A tryptophan in one helix of this bacterial N-acetyltransferase marks the binding site, where it forms a nonpolar patch with methionines and phenylalanines, bordered by acidic side chains.

The target sequence: MIRVVQKTDITKVADIWLDTNIKAHNFISAQYWESNYEMVKEMLLQAEVYVCESNGEIQGFIGLNGDYIEGIFVCDRLQSQGIGKLLLDFVKESRTQLSLNVYQKNTRAIHFYQREGFEIQNEGLDEATGEKDYVMTWR

The starting design, a 74-residue minibinder: MSAAERRERYRAMARIAPEFSRSVDARYARSPSPRGRRVYRRARATLRRFRREGLTDELLRLVARFFFPKARAR

Predicted structure:
Amino acid sequence: MIRVVQKTDITKVADIWLDTNIKAHNFISAQYWESNYEMVKEMLLQAEVYVCESNGEIQGFIGLNGDYIEGIFVCDRLQSQGIGKLLLDFVKESRTQLSLNVYQKNTRAIHFYQREGFEIQNEGLDEATGEKDYVMTWR
Amino acid sequence: MSAAERRERYRAMARIAPEFSRSVDARYARSPSPRGRRVYRRARATLRRFRREGLTDELLRLVARFFFPKARAR
């Protein structure tokens, strides 16, 4: 079910990335995300990425840089089915600690990470967006 | 990471860098806000360090920060 991303997965993974960003950031034109689609596909091959697969369907993925979680992405129609937890539990098996940034206004994500054993470590500001964020860690 | 894996990652990031540079220019080069101009200057500085020093992980992290929403969960 959880495995390392492969070349044959990249289109589906990039489609999840694209759909997620268009829906989450509707104040940014879809064309911005679409114009970067091919570059992101190539970047995904260089990143540490694990996918959640069921019956040939890629349901979501987690991207990492060392012990830092760049993001967890779940297909919109499959959200709230525990896929994020499956992805996170998998990467916990090979690590003694993890960290991430999450926007303070993203209370749903904060609650998810708190349930999964993360704690807020400190606060900051995301310079790209001007939004307050938290650094959260798990040990 | 082996030396061969580092070279492969460098070559991939070298292909990505000009595309990322164009994306950053398109969104931030003429930003009217001080924050947007800071984002632009920092992105340009990271691209220069990649070209001069081959700081592949730094560039990869910057690209990811632009295109991955922070820690989305369901």

All structures and binding effects here are computed, and it would take experiments to confirm them.

The binder has three helices and a tail. Helix 1 lies along the target's Met39, Glu42 and Gln46, while helix 2 brings arginines to the target loop around Glu127. The end of helix 3 and the start of the tail cover the target's Trp17 and Met43. Every edit is to the binder, and each variant is built on the current lead and compared with it.

The first variant combines S23N, F68Y and R74N. The binder's Ser23 hydrogen-bonds to target Asn36, Phe68 sits against target Trp17, Met43, Leu44 and Phe73, and Arg74 touches target Gln79. It ranks worse, with no reliable pose. A hydroxyl at position 68 could be costly in such greasy surroundings, though the other edits may share the blame.

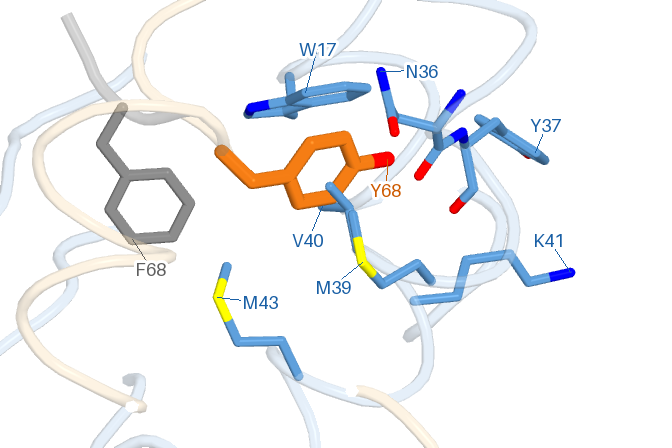
F68Y laid onto the earlier pose near target Trp17 and Met43, with the old side chain gray, the new one orange and target residues blue. Dashes in these pictures mark polar contacts in a single prediction; some don't hold up in repeat predictions, and the text doesn't count them.

Next come I16V, Y28L and K70G. In helix 1, Ile16 rests on target Met39, Glu42 and Met43, and Tyr28 grazes target Ala128. The tail's Lys70 forms salt bridges with target Asp126 and Asp133. Predicted affinity decreases sharply, and the binder cannot be placed with confidence. All three side chains shrink, so the loss cannot be pinned on the salt bridges.

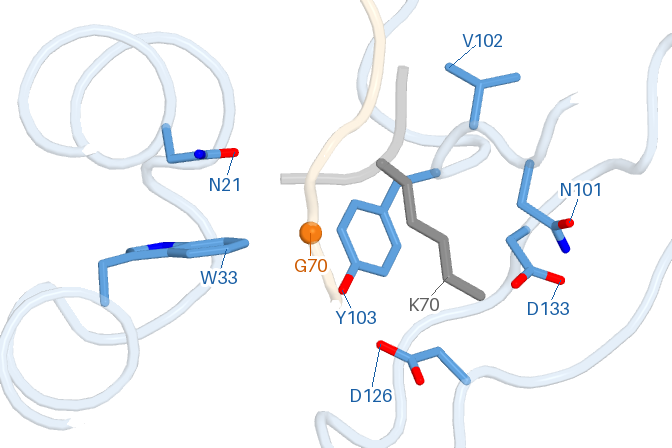
K70G beside target Tyr103, Asp126 and Asp133.

A64M lengthens a helix 3 alanine whose only partner is target Glu70. This variant ranks far better and becomes the current lead. Met64 keeps that contact and also reaches target Met43, Ala47 and Gly63. Nearby, binder Arg65 gains a salt bridge to target Glu70, and binder Phe68 meets target Phe61. The flexible, nonpolar chain probably fills space that alanine leaves empty, helping its neighbours settle.

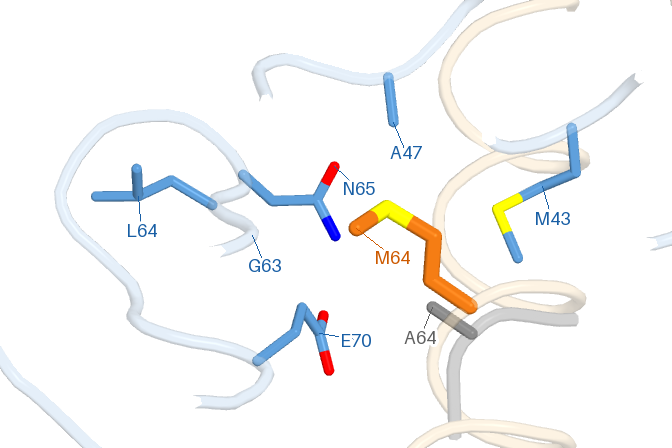
A64M among target Met43, Ala47, Gly63 and Glu70.

L60G, M64L and P69A alter that methionine, the helix 3 leucine lying on target Met43 and Gln46, and the tail proline against target Asn21, His25 and Phe73. Together they are predicted to diminish binding greatly. No dependable pose emerges. Glycine may weaken the helix, branched leucine may lack methionine's reach, and losing proline may loosen the tail, but these effects cannot be separated.

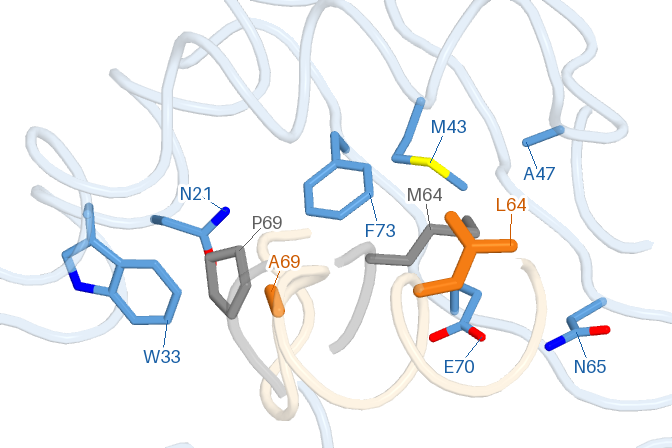
M64L and P69A with target Asn21, Met43, Glu70 and Phe73.

Another variant carries G36A, F67M and A71G. Gly36 in helix 2 has no lasting target contact, Phe67 at the end of helix 3 lies against target Trp17, Tyr32, Asn36, Met39 and Val40, and the tail's Ala71 brushes target Asn106. Predicted affinity increases, and all three edits carry forward. Met67 keeps a backbone hydrogen bond to target Trp17, loses one to Asn21, and trades Tyr32 for Met43. The binder's new Gly71 hydrogen-bonds through its backbone to target Asn101 and Asn106. Adaptable packing, a freer tail backbone or a steadier helix 2 could each contribute.

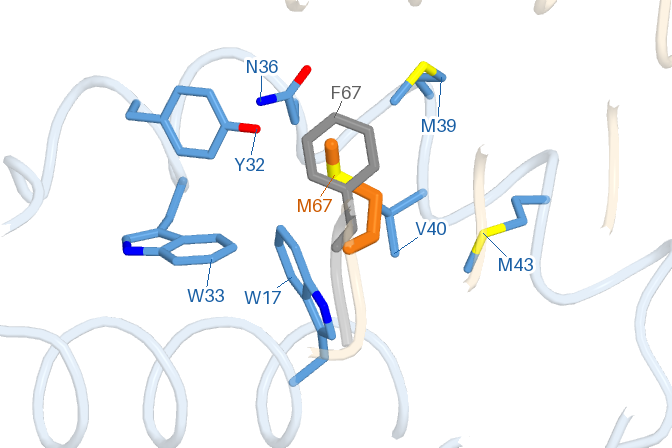
F67M with target Trp17, Tyr32, Met39 and Met43.

A12M, R38Y and R65K replace a helix 1 alanine on target Gln46 and two arginines, which pair with target Glu127 and Glu70 respectively. The result ranks far worse. Met12 adds contact with target Glu42, but Tyr38 finds no steady partner and Lys65 only skims the target's Glu127 loop. Losing both salt bridges is a plausible cause. Lysine keeps arginine's charge here without keeping its contacts.

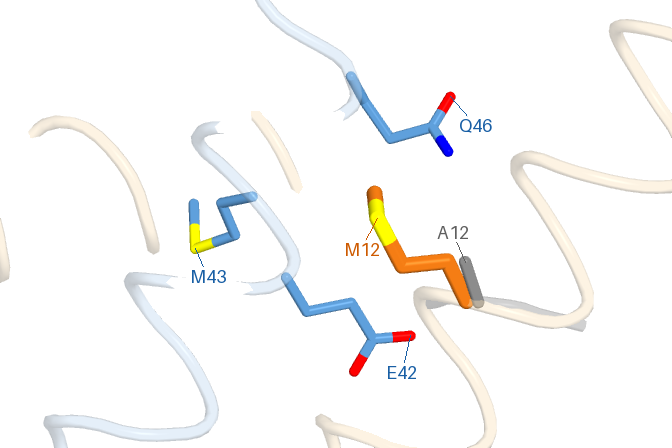
A12M near target Glu42 and Gln46, with the old binder laid onto the new pose.

In the tail, K70G, R72G and A73R change the lysine paired with target Asp126, the arginine on target Phe73, and the alanine on target Phe112 and Tyr113. The ranking hardly moves, so the current lead stays. Gly70 makes a backbone hydrogen bond to target Tyr103, while the other two new residues make only glancing contact. Either the lost contacts are worth little or the edits offset one another.

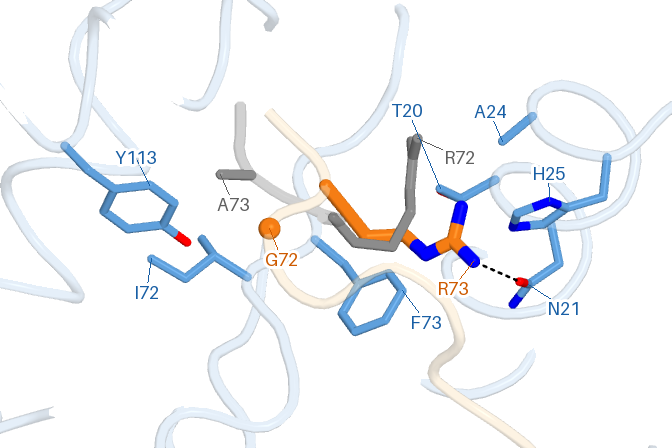
A73R and R72G near target Ile72, Phe73 and Tyr113.

R65L, on its own, swaps out the helix 3 arginine that leans on target Tyr68 and pairs with target Glu70. It is predicted to diminish binding. Leucine scarcely reaches the glutamate and cannot complement its charge, which suggests that this acidic edge of the site favors a long, positive side chain.

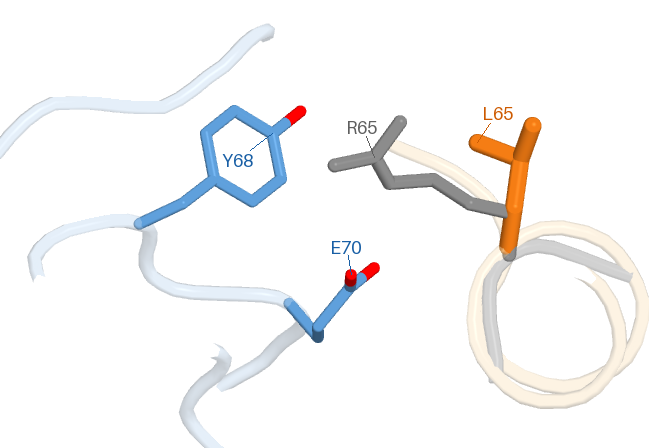
R65L beside target Tyr68 and Glu70.

F66V changes the next helix 3 residue, a phenylalanine in faint contact with target Tyr32 and Trp33. Predicted affinity decreases steeply, and the pose becomes uncertain. The target contacts do not explain this. The ring may support the binder's own fold, or beta-branched valine may disturb the helix just before binder Met67 and Phe68.

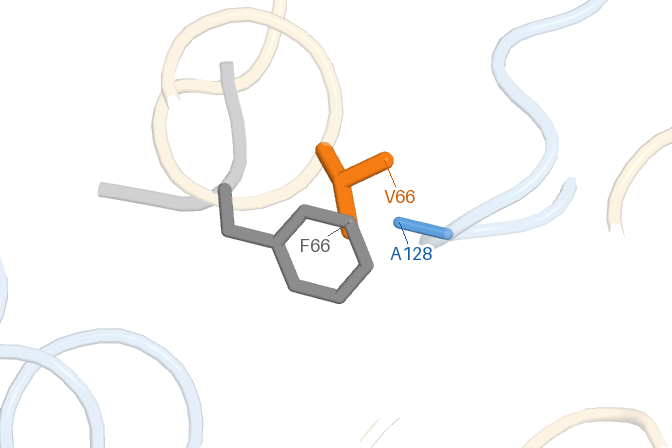
F66V with target Ala128.

R9A shortens a helix 1 arginine that hydrogen-bonds to the backbone of target Gln46. This single edit ranks far worse and leaves no trustworthy pose. Alanine's side chain cannot donate that bond, so the arginine may be what fastens this end of the helix to the target.

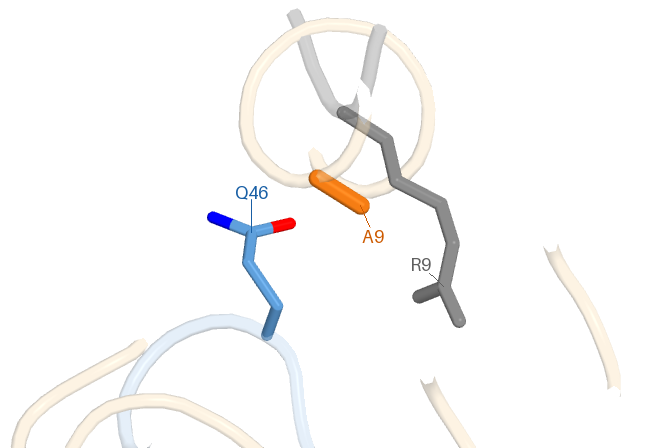
R9A near target Gln46, with the variant laid onto the earlier pose.

Of S2T, E19S and L62V, only E19S affects a steady contact, that of helix 1 Glu19 with target Met39. Predicted affinity is essentially unchanged, and the edits are not kept. Ser19 still touches the methionine and the other two positions remain off the interface, so the negative charge at position 19 seems dispensable.

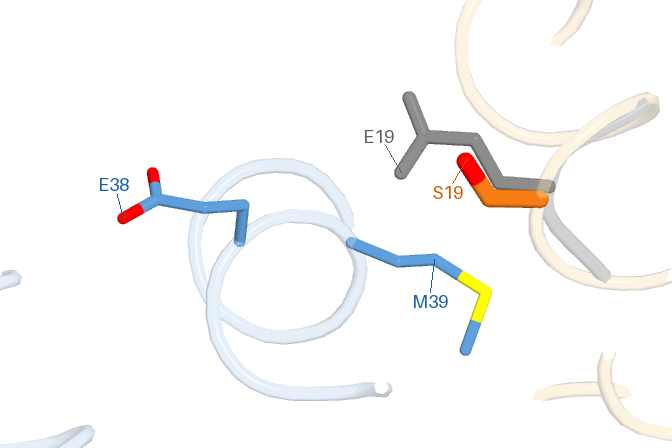
E19S beside target Glu38 and Met39.

R65M, F68S and K70N replace the binder's partners for target Glu70 and Asp126, along with the ring nestled among target Trp17, Met43, Phe61 and Phe73. The combination is predicted to diminish binding severely, and its placement is unresolved. Small, polar serine would leave the nonpolar pocket unfilled, probably adding to the cost already seen for removing binder Arg65.

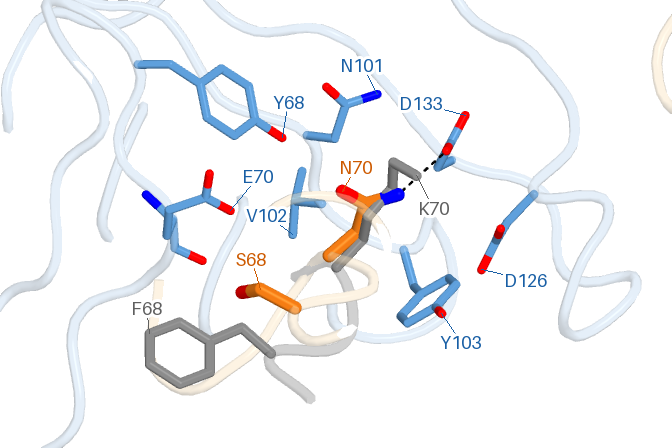
K70N and F68S with target Glu70, Tyr103 and Asp126.

K70G now appears alone, removing the side chain that lies on target Asn101 and Tyr103 and pairs with Asp126. It ranks about level with the current lead, which stays. Gly70 makes only slight contact. Perhaps the salt bridge barely repays the cost of taking its charges out of water. This also casts suspicion on I16V or Y28L in the earlier triple, although the background has since changed.

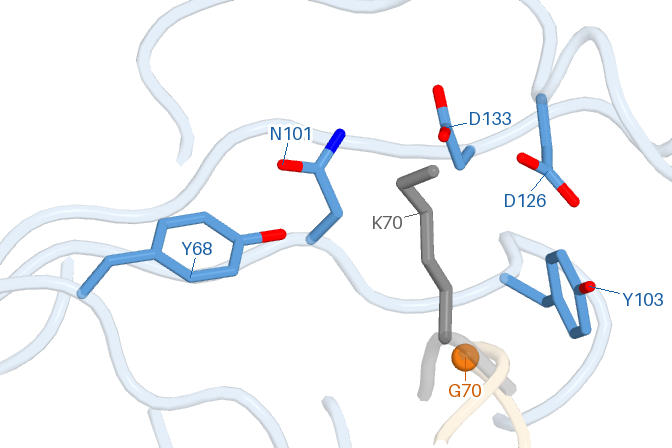
K70G near target Asn101, Tyr103 and Asp126.

P18V, E19S and A73R involve a helix 1 proline with no steady target contact, the glutamate on target Met39, and the tail alanine on target Phe112 and Tyr113. The set is predicted to boost binding and becomes the current lead. Ser19 keeps its contact, binder Arg9 gains a further hydrogen bond to target Gln46, and binder Leu60 reaches target Ala47. The new Arg73 sits near target Arg108, a pairing of like charges that hardly explains a gain. Removing a proline may regularize helix 1, but no variant isolates that edit.

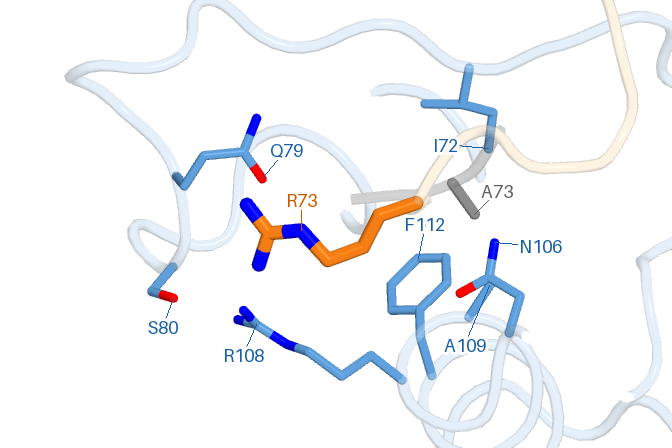
A73R near target Arg108, Ala109 and Phe112.

V39A, K70G and R72G trim the helix 2 valine on target Glu127 and Ala128, the lysine paired with target Asp126, and the arginine on target Thr20 and Phe73. There is no real change in rank, and the current lead holds. Ala39 still meets target Ala128, while both glycines touch only lightly, so these three side chains appear to add little.

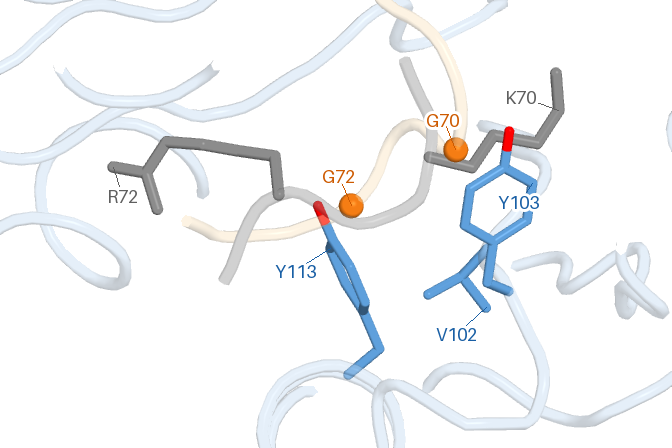
R72G and K70G near target Val102, Tyr103 and Tyr113, with the old binder laid onto the new pose.

R72G by itself takes away the tail side chain resting on target Thr20 and Phe73. Predicted affinity stays about the same, and the edit is not carried forward. Gly72 merely grazes target Ile72. The arginine's packing may be offset by the cost of holding a long, mobile side chain still.

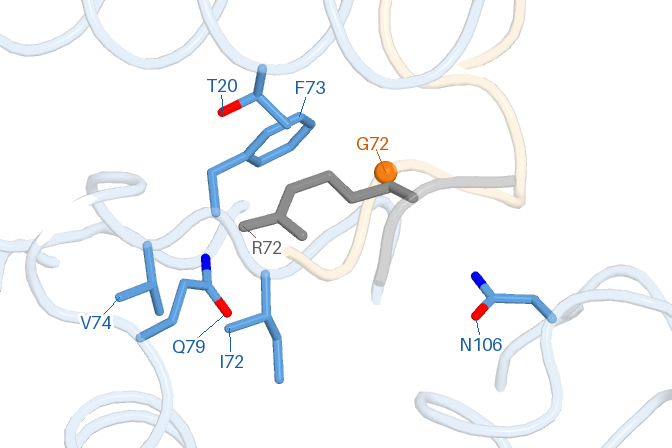
R72G with target Thr20, Ile72 and Phe73.

A12I, R35Q and G71L act on the alanine at target Gln46, the helix 2 arginine along target Glu127, Thr129 and Gly130, and the tail glycine bonded to target Asn106. This variant ranks alongside the current lead without replacing it. Ile12 keeps its partner, Gln35 largely lets go of the loop, and Leu71 finds target Ala24 and His25. With binder Arg72 also picking up target Tyr103 and Thr129, the tail may compensate by rearranging.

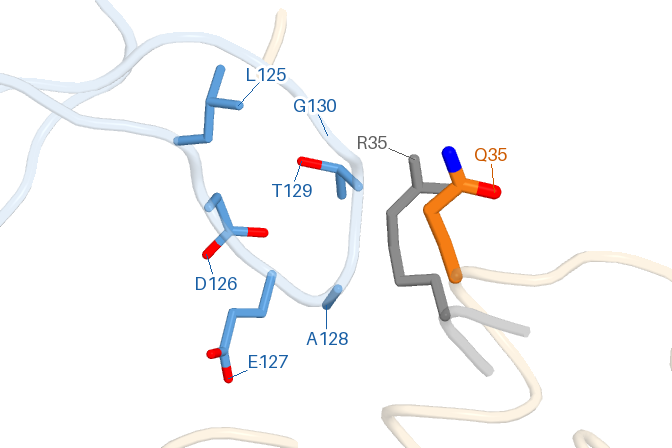
R35Q along target Glu127, Thr129 and Gly130.

R27L, M64I and K70W change the helix 1 arginine on target Tyr32, the methionine spanning target Met43, Ala47, Gly63 and Glu70, and the lysine at target Asp126. Predicted affinity decreases by a wide margin, and the pose shifts. Leu27 lies on target Gln31, Tyr32 and Ser35, Ile64 retains only target Met43, and Trp70 moves into the patch around target Trp17 and Phe61. Binder Arg9 loses its bond to the target backbone. Shorter isoleucine may vacate space that the bulky tryptophan takes, pulling the binder out of position.

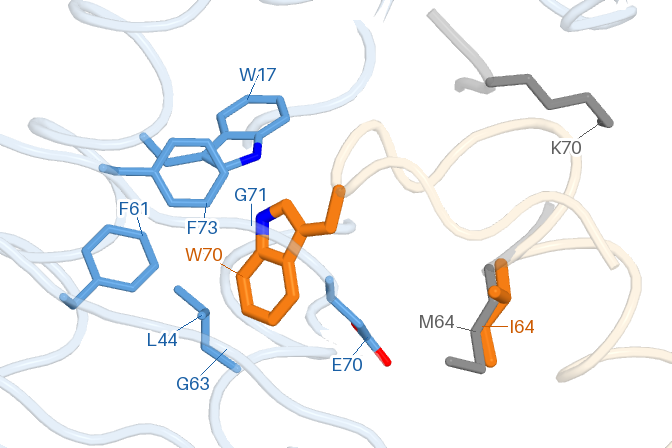
K70W and M64I among target Trp17, Phe61 and Glu70, with the old binder laid onto the new pose.

K70G is then made alone in this lead, where the lysine still touches target Asn101 and Tyr103 and pairs with Asp126. The ranking is much the same, so the lysine stays. Gly70 forms a backbone hydrogen bond to target Tyr103, and binder Arg72 gains one to target Ile72, which may make up for the missing side chain.

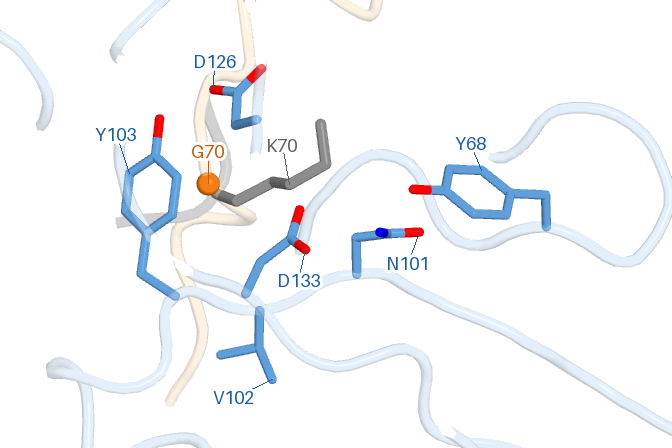
K70G beside target Asn101, Tyr103 and Asp126.

The best design overall carries P18V, E19S, G36A, A64M, F67M, A71G and A73R. It ranks far better than the start, and its interface is predicted with confidence.

Its sequence: MSAAERRERYRAMARIAVSFSRSVDARYARSPSPRARRVYRRARATLRRFRREGLTDELLRLVMRFMFPKGRRR

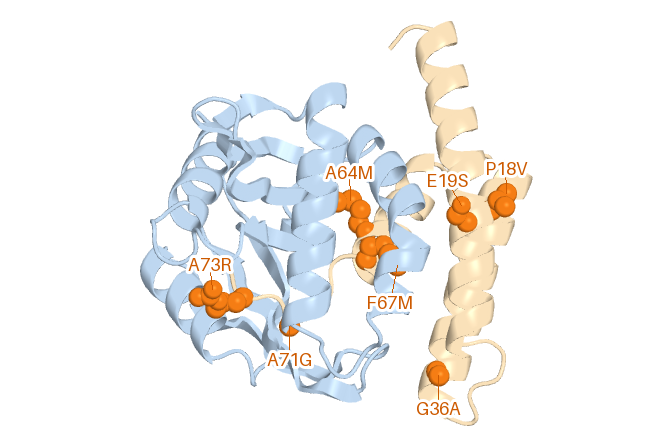
The whole final complex, with the target pale blue, the binder pale orange and side chains that differ from the start as orange spheres.

For this target, the predictions favor a well-filled nonpolar centre. Methionine at binder position 64, reaching target Met43, Ala47 and Gly63, has the clearest support. Binder Met67 and Phe68 cover target Trp17, though their evidence comes from combined edits. Around that centre, single edits favor keeping the binder's Arg9 for the backbone of target Gln46, Arg65 for target Glu70, and Phe66 despite its slight contact. Binder Ile16 on the target's methionines and Arg38 at target Glu127 look worth keeping too, with less certainty.

The predictions are fairly indifferent to the tail side chains at binder positions 70 and 72, where glycine does about as well. They disfavor removing the anchoring arginines or shrinking position 66, and the variants with a branched residue at 64, a hydroxyl at 68 or tryptophan at 70 all rank lower, always in company with other edits.